Target, an ACB domain-containing protein from Dothideomycetes: MAPSAEFTKAADDSKKLKQKPNNDELLELYALYKIGNGEDISKVSKPGMFDLTGKAKYNAWQKEVEAGTSAADAQKKYVAKVKELQSKYGSN

Starting binder, a nanobody of 122 residues: QVQLVETGGGLVQAGGSLRLSCAASGNSISEYIIGWYRQAPGKQRELVAAITGSDITGYADSVQGRFTISRDNAKNAVYLQMNSLTPEDTAVYFCNARELFEFGGRPPKTYWGQGTQVTVSS

Here is the predicted structure of the unmutated complex.
Amino acid sequence: MAPSAEFTKAADDSKKLKQKPNNDELLELYALYKIGNGEDISKVSKPGMFDLTGKAKYNAWQKEVEAGTSAADAQKKYVAKVKELQSKYGSN
Amino acid sequence: QVQLVETGGGLVQAGGSLRLSCAASGNSISEYIIGWYRQAPGKQRELVAAITGSDITGYADSVQGRFTISRDNAKNAVYLQMNSLTPEDTAVYFCNARELFEFGGRPPKTYWGQGTQVTVSS
Repeated sequence: MAPSAEFTKAADDSKKLKQKPNNDELLELYALYKIGNGEDISKVSKPGMFDLTGKAKYNAWQKEVEAGTSAADAQKKYVAKVKELQSKYGSN
Repeated sequence: QVQLVETGGGLVQAGGSLRLSCAASGNSISEYIIGWYRQAPGKQRELVAAITGSDITGYADSVQGRFTISRDNAKNAVYLQMNSLTPEDTAVYFCNARELFEFGGRPPKTYWGQGTQVTVSS
């Protein structure tokens, strides 16, 4: 599934926020991005016990997969979330 | 950004316990991975334990089951409870805060405390 134009633009826009979103917001974006790009969590190794950044990312991604979010839905949710963050934090 | 101050170090007999505190000022500790590192003389600084804002923890094999990391967001502090201490635990212990994510093409920032000495006598 190729990414939509809106999804691709939102990914670029998420890097241009005037303030860094908090960890929960960034983890949500991460999970939606992985699914929206069609990445398959079953094909990645679980992060090591000491890789806490990797564990946080993997857990967020797994939660969204278990919620049944499709790649198409993830792209739409990603776009909506970036627009929400733009309103909250401002953008360049 | 965040400033970190470690307290609670000291001299203790083997088999004893100590509780280290890492008090943070500035940003909330919940936005960082907070880690305890230690460095013995002539050795590399090594990660001992770490905790995220969502209470995901990790421990070095050498301290698993003896050390417990915890956090208190209201006090903006992280603690290391060290039990069953041995002379091999003797080191300067440092608190570290590391951003979970890079943002805007910038690498995750890290911050260090000044360290607190722990000495375990036989």

Residues are numbered sequentially along each chain, not by an antibody scheme. All structures and binding outcomes described here are computed, not measured.

The site on the target includes a lysine-rich stretch from Lys15 to Asn22, helical residues Asn23, Leu26 and Leu27, and a second stretch from Met49 to Asn59. In the starting binder, CDR3 supplies Glu99, Leu100, Phe101 and Phe103, which meet the target from Leu17 to Leu27 and at Thr53, Ala56 and Lys57. The binder's Glu31, in CDR1, hydrogen-bonds to target Asn23, while its Ile33, Leu47, Thr52 and Ile56 lie along the second stretch.

Each variant is compared with the parent, meaning the best design so far. Edits always refer to the binder.

Q: What does L100R do in CDR3?

A: It is predicted to impair binding severely. Leu100 sits among the target's Asn23, Leu27, Thr53 and Ala56, whereas with arginine the binder cannot be placed reliably at all. This largely nonpolar patch probably offers a charged group nothing in return for shedding its water.

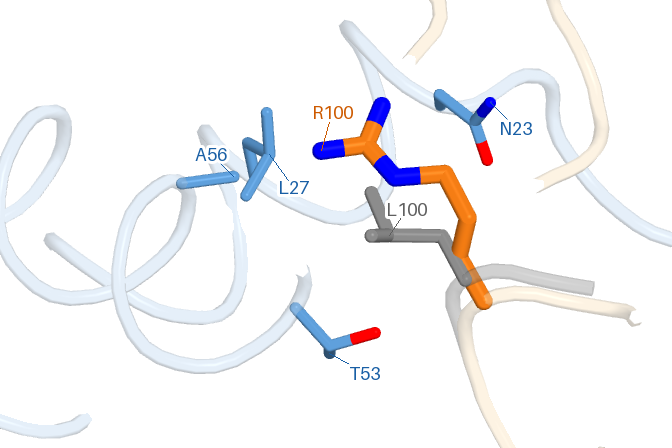
L100R, with the old side chain in gray, the new one in orange, and target residues Asn23, Leu27, Thr53 and Ala56 in blue. Throughout, dashed lines are the polar contacts of just the one model drawn; some don't hold up in repeat predictions, and the text doesn't count them.

Q: How does L100F fare at the same position?

A: This variant ranks worse. Phenylalanine still touches the target's Asn23, Thr53 and Ala56, but not Leu27. The binder's Phe101 picks up target Asn23, while its Ile33 lets go of target Thr53. A rigid ring may be an awkward shape here despite being nonpolar.

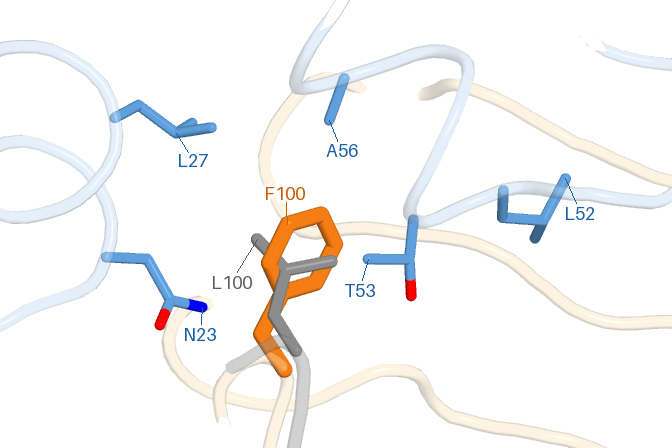
L100F with target residues Asn23, Leu27, Leu52, Thr53 and Ala56.

Q: And L100M?

A: It is predicted to improve binding, so this variant becomes the parent. Methionine touches the same target residues as phenylalanine did, and the binder's Phe101 again gains target Asn23, but this time its Ile33 stays on target Thr53. With contacts so similar, a plausible explanation is fit: a flexible, unbranched chain can settle where a ring cannot.

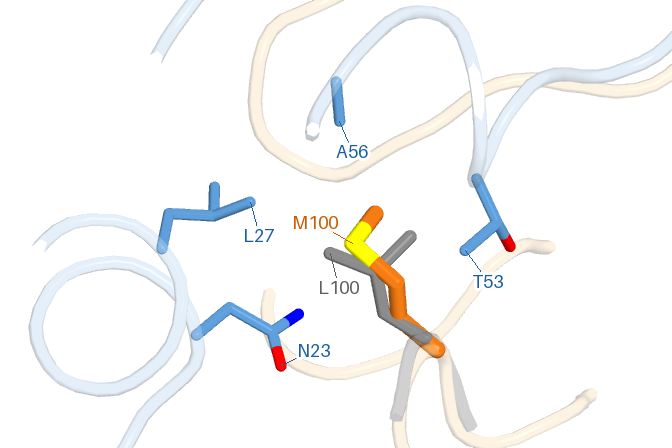
L100M with target residues Asn23, Leu27, Thr53 and Ala56.

Q: What happens when Y32G removes a ring from CDR1?

A: The edit is predicted to be neutral and is not kept. Tyr32 only grazes target Asn23, and glycine makes no lasting contact. The binder's Phe101 gains target Thr53 as its Phe103 loses target Gln19. The tyrosine appears to contribute little.

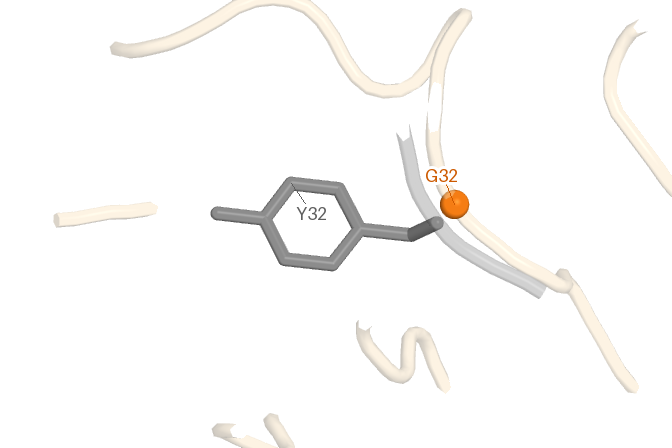
Y32G, with no target residue near enough to be drawn.

Q: What about shortening its neighbor with E31D?

A: This is expected to hurt. Glu31 rests against the target's Asn22 and Asn23, hydrogen-bonding to Asn23 through its own backbone and also bonding to that residue's backbone. Aspartate preserves the hydrogen bonding and the charge but no longer nestles against Asn23, which suggests that glutamate's extra length matters.

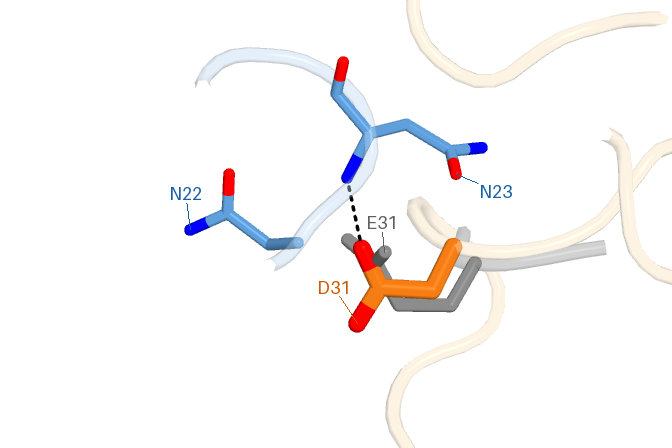
E31D with target residues Asn22 and Asn23.

Q: How does G104R affect the design?

A: It is predicted to be beneficial and is carried into the parent. Gly104, in CDR3, has no persistent contact. Arginine lies against target Lys16 and hydrogen-bonds to the backbone of target Lys16 and Leu17, though the binder's Phe103 loses target Pro21. Exposed backbone carbonyls are good partners for arginine, which may explain why a positive charge suits this spot despite the nearby lysines.

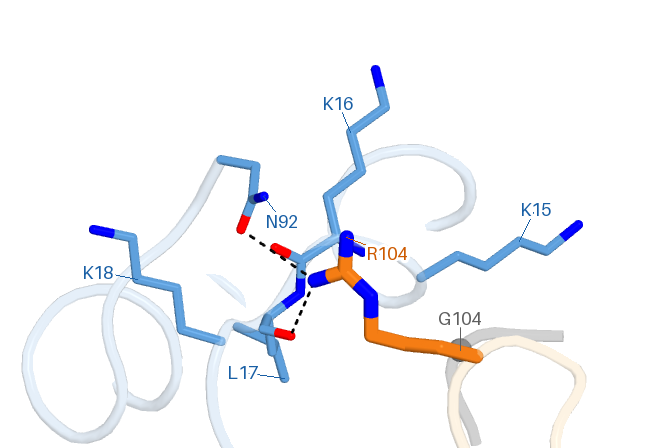
G104R with target residues Lys15, Lys16, Leu17, Lys18 and Asn92.

Q: Next door, what is the effect of F103S?

A: The variant ranks worse. Phe103 covers the target's Gln19 and Lys20, while serine reaches only Lys20, and the binder's Arg104 stops leaning on target Lys16. A small polar side chain probably cannot replace the broad surface that the ring lays on this loop.

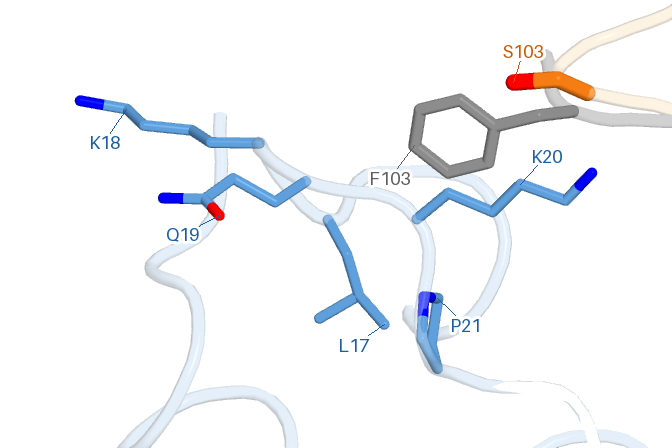
F103S with target residues Leu17 through Pro21.

Q: Back in CDR1, what does E31H do?

A: It is predicted to be strongly deleterious. Histidine keeps the contact with target Asn22 and the hydrogen bond from its own backbone to target Asn23, but gives up both the snug fit against Asn23 and the bond to that residue's backbone. The binder's Phe101 also loses target Asn23, although its Phe103 gains target Leu17. Since aspartate retains that bond and costs less, a carboxylate seems valuable here.

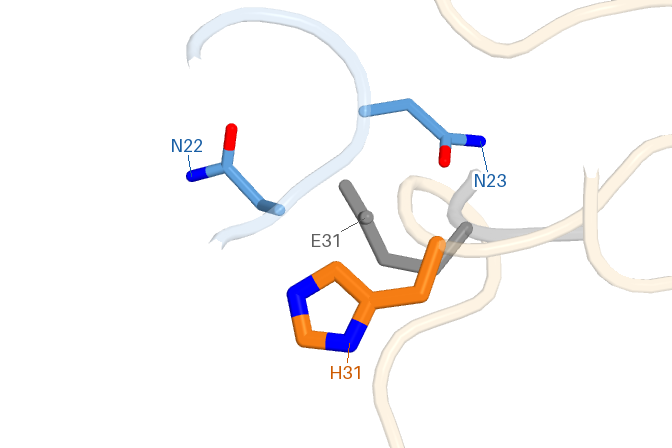
E31H with target residues Asn22 and Asn23.

Q: How does I34V, also in CDR1, compare with the parent?

A: It ranks about the same, so Ile34 stays. Neither side chain is in regular contact with the target, and trimming one carbon from a branched nonpolar residue apparently goes unnoticed at the interface.

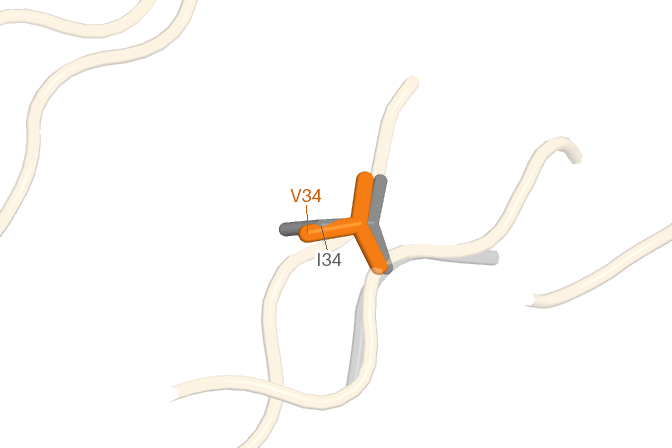
I34V, with no target residue within drawing range.

Q: What follows from I51W in CDR2?

A: The edit is expected to hurt a great deal. Ile51 brushes target Leu52, and tryptophan finds no stable contact. Changes spread widely: the binder's Leu47 and Ala50 gain target Leu52, its Ile56 trades target Lys55 for Asn59, and its Glu31 loses target Asn22 and the bond to the Asn23 backbone. The bulky ring may disturb the nanobody's own packing and shift how it sits.

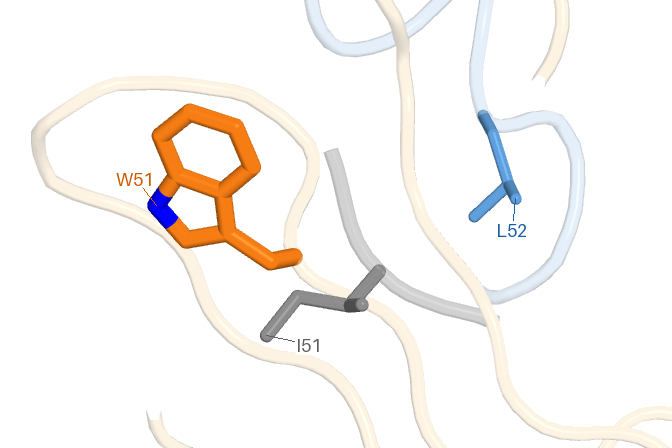
I51W with target residue Leu52.

Q: What about T57Y, further along CDR2?

A: It is predicted to impair binding. Threonine and tyrosine both make only glancing contact with the target's Leu52 and Lys55, so the contacts leave this result unexplained.

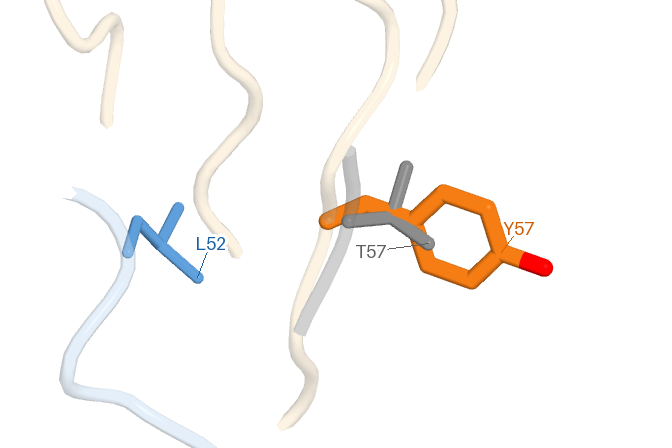
T57Y with target residue Leu52.

Q: What comes of adding a side chain with G58M?

A: This variant ranks worse. Gly58, in CDR2, skims the target's Met49, Phe50 and Leu52. Methionine makes firmer contact with Phe50 and Leu52, while the binder's Arg104 no longer rests on target Lys16. Added nonpolar contact is not automatically a gain, and here the side chain may crowd a close approach that glycine allows.

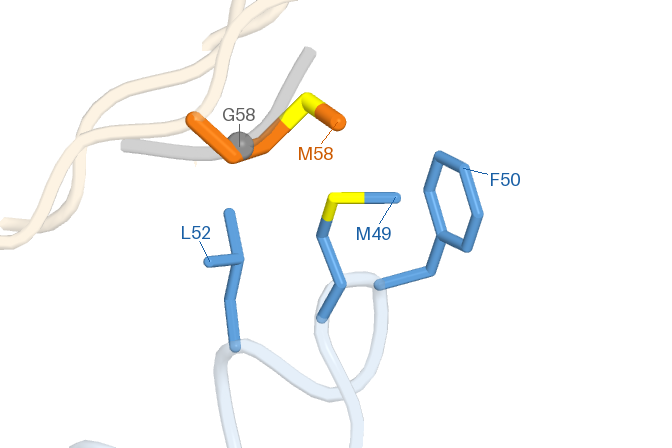
G58M with target residues Met49, Phe50 and Leu52.

Q: Returning to CDR3, how does M100Q fare?

A: It is predicted to impair binding sharply. Met100 lies against the target's Asn23, Thr53 and Ala56. Glutamine hydrogen-bonds to Asn23, touches Thr53 and bonds to it through its own backbone, but leaves Ala56. The binder's Phe101 and Phe103 gain target Thr53 and Pro21, respectively. Because glutamine resembles methionine in length and flexibility, polarity is the likely problem, in keeping with the arginine result.

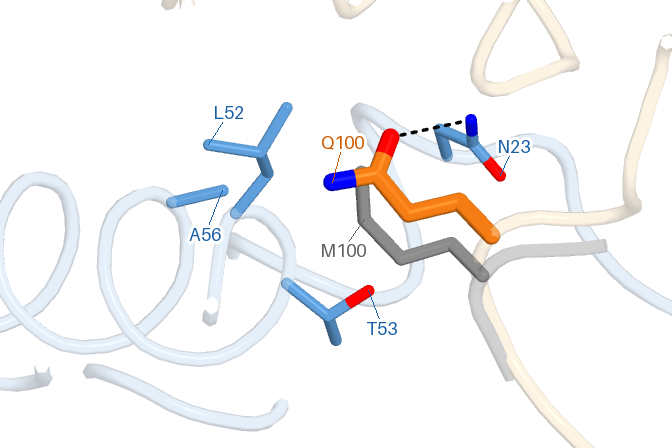
M100Q with target residues Asn23, Leu52, Thr53 and Ala56.

Q: What does F101I do one position along?

A: It is predicted to be deleterious. Phe101 touches the target's Asn23, Leu26, Leu27 and Lys57, and its backbone hydrogen-bonds to target Lys20. Isoleucine keeps all of this except Lys57. The binder's Phe103 regains target Pro21, while its Arg104 slips off the surface of target Lys16. The smaller side chain probably fills this space less completely.

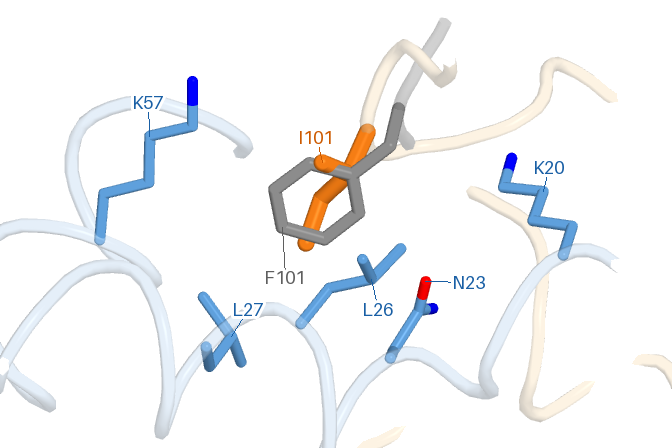
F101I with target residues Lys20, Asn23, Leu26, Leu27 and Lys57.

Q: And the same replacement at the other CDR3 phenylalanine, F103I?

A: This variant ranks far worse. Like serine, isoleucine touches target Lys20 but not Gln19, and the binder's Arg104 no longer lies against target Lys16. In addition, target Lys20 loses its salt bridge to the binder's Glu99 and its hydrogen bond to the binder's Phe101 backbone. Being nonpolar is evidently not enough, and branching near the backbone may distort CDR3.

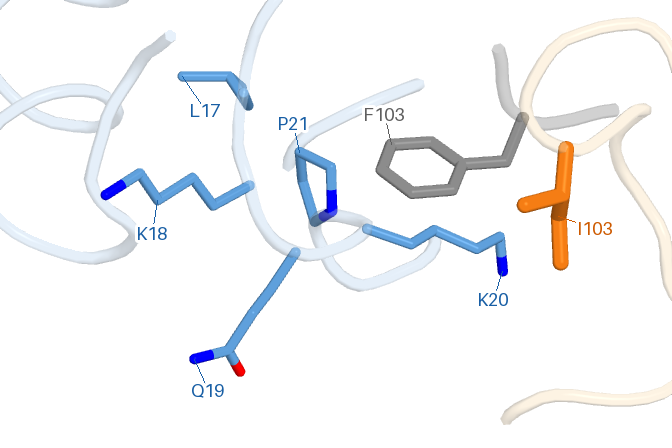
F103I with target residues Leu17 through Pro21.

Q: How does F101T compare with the parent?

A: It is expected to hurt badly. Threonine keeps the backbone hydrogen bond to target Lys20 and adds a side-chain bond to it, but abandons the target's Asn23, Leu26, Leu27 and Lys57. The binder's Met100 also loses target Ala56. The order of phenylalanine, then isoleucine, then threonine suggests that nonpolar bulk is worth more here than an extra hydrogen bond.

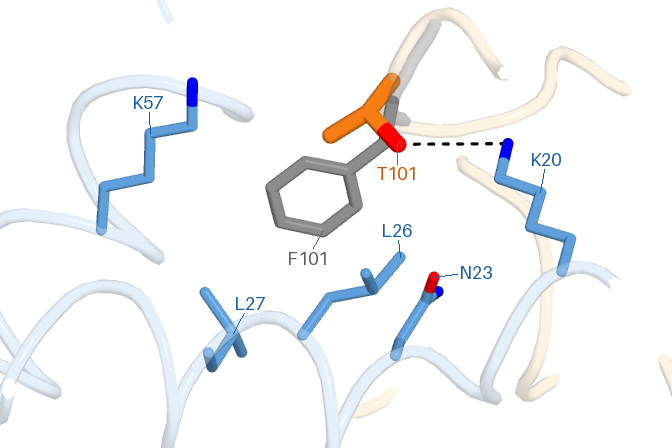
F101T with target residues Lys20, Asn23, Leu26, Leu27 and Lys57.

Q: What is the effect of D55G in CDR2?

A: It is expected to help, and the variant becomes the parent. Neither aspartate nor glycine has a sustained contact with the target, but the backbone of the binder's Thr57 now hydrogen-bonds to target Lys55. Glycine permits backbone angles that other residues resist, so it may let the loop settle into this arrangement.

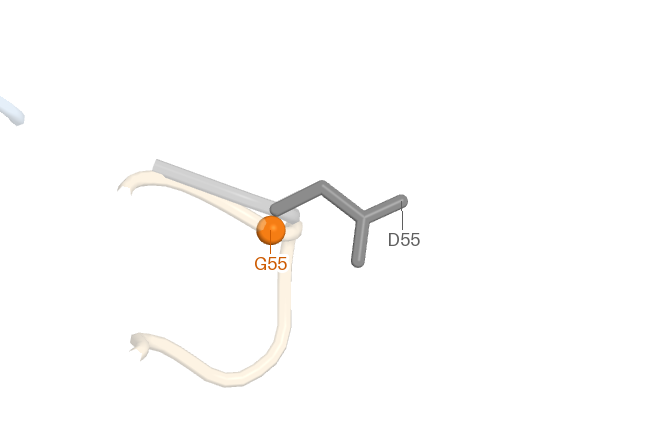
D55G, with no target residue close enough to appear.

Q: What happens with E99D in CDR3?

A: The edit is predicted to impair binding. Both acids form a salt bridge with target Lys20, but with aspartate the binder's Arg104 ceases to lie against target Lys16. The shorter side chain might tug CDR3 out of position to hold the bridge, though the contacts do not establish this.

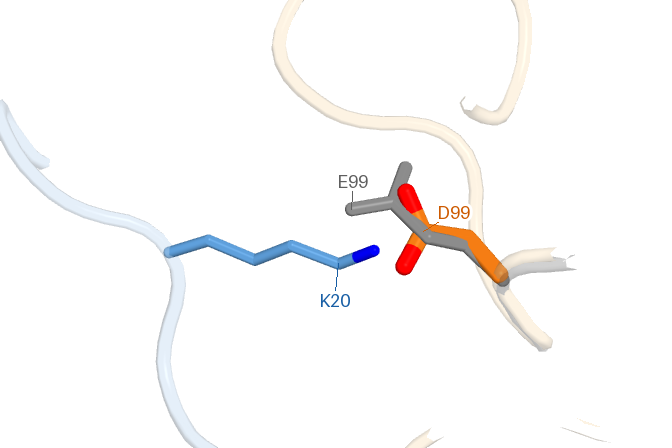
E99D with target residue Lys20.

Q: How does I56W fare in CDR2?

A: It ranks much worse. Ile56 sits against the target's Lys55 and Ala56, whereas tryptophan touches Lys55 and Asn59. The hydrogen bond between the binder's Thr57 backbone and target Lys55 disappears, and the binder's Arg104 no longer leans on target Lys16. The large ring probably cannot tuck in beside Ala56 and displaces the loop.

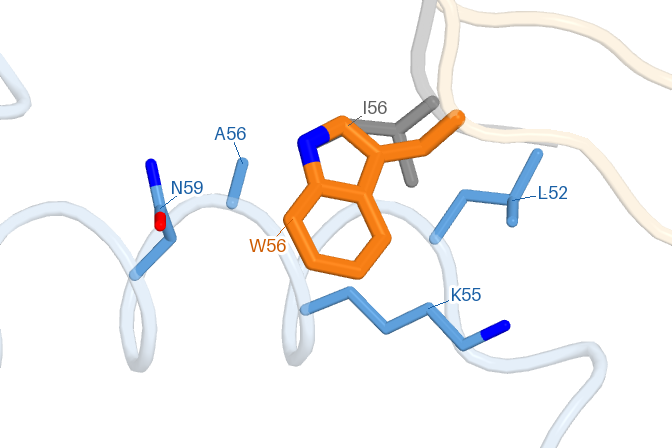
I56W with target residues Leu52, Lys55, Ala56 and Asn59.

The best design overall carries D55G/L100M/G104R. It ranks far better than the start, and its interface is predicted with confidence.

Final binder: QVQLVETGGGLVQAGGSLRLSCAASGNSISEYIIGWYRQAPGKQRELVAAITGSGITGYADSVQGRFTISRDNAKNAVYLQMNSLTPEDTAVYFCNAREMFEFRGRPPKTYWGQGTQVTVSS

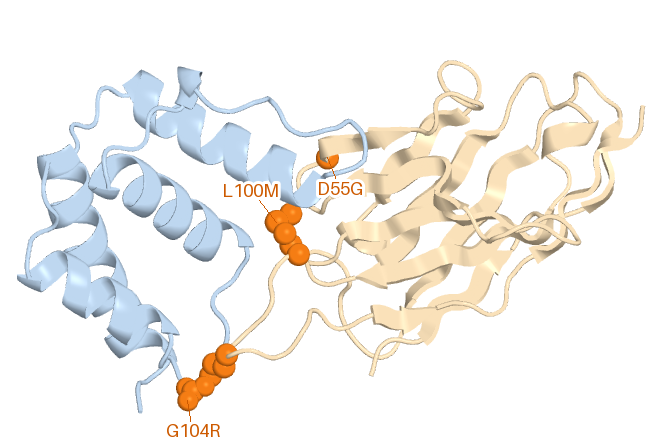
The whole final complex, with the target in pale blue, the binder in pale orange, and side chains that differ from the start as orange spheres.

For this target, the predictions favor a CDR3 with a nonpolar center and polar contacts on either side. Binder position 100 does best with flexible methionine against target Asn23, Thr53 and Ala56, and position 101 with phenylalanine spanning target Leu26, Leu27 and Lys57. Position 103 also prefers its aromatic ring, laid along target Lys18 to Lys20. Flanking these, the binder's Glu99 pairs with target Lys20, and its Arg104 bonds to the backbone of target Lys16 and Leu17 and, in the final model, to target Asn92.

Outside CDR3, the predictions favor glutamate at binder position 31 against target Asn22 and Asn23. They also favor a compact CDR2, with glycine at 55 and 58, isoleucine at 51 and 56, and Thr57 offering its backbone to target Lys55. The binder's Ile33, Ala50 and Thr52 meet target Leu52, and its Leu47 and Ala60 meet target Phe50, though no variant tests these positions.

The predictions disfavor polar or charged side chains and a rigid ring at binder position 100, smaller replacements for the phenylalanines at 101 and 103, shorter acids at 31 and 99, histidine at 31, and added bulk in CDR2, even where such an edit brings new contacts.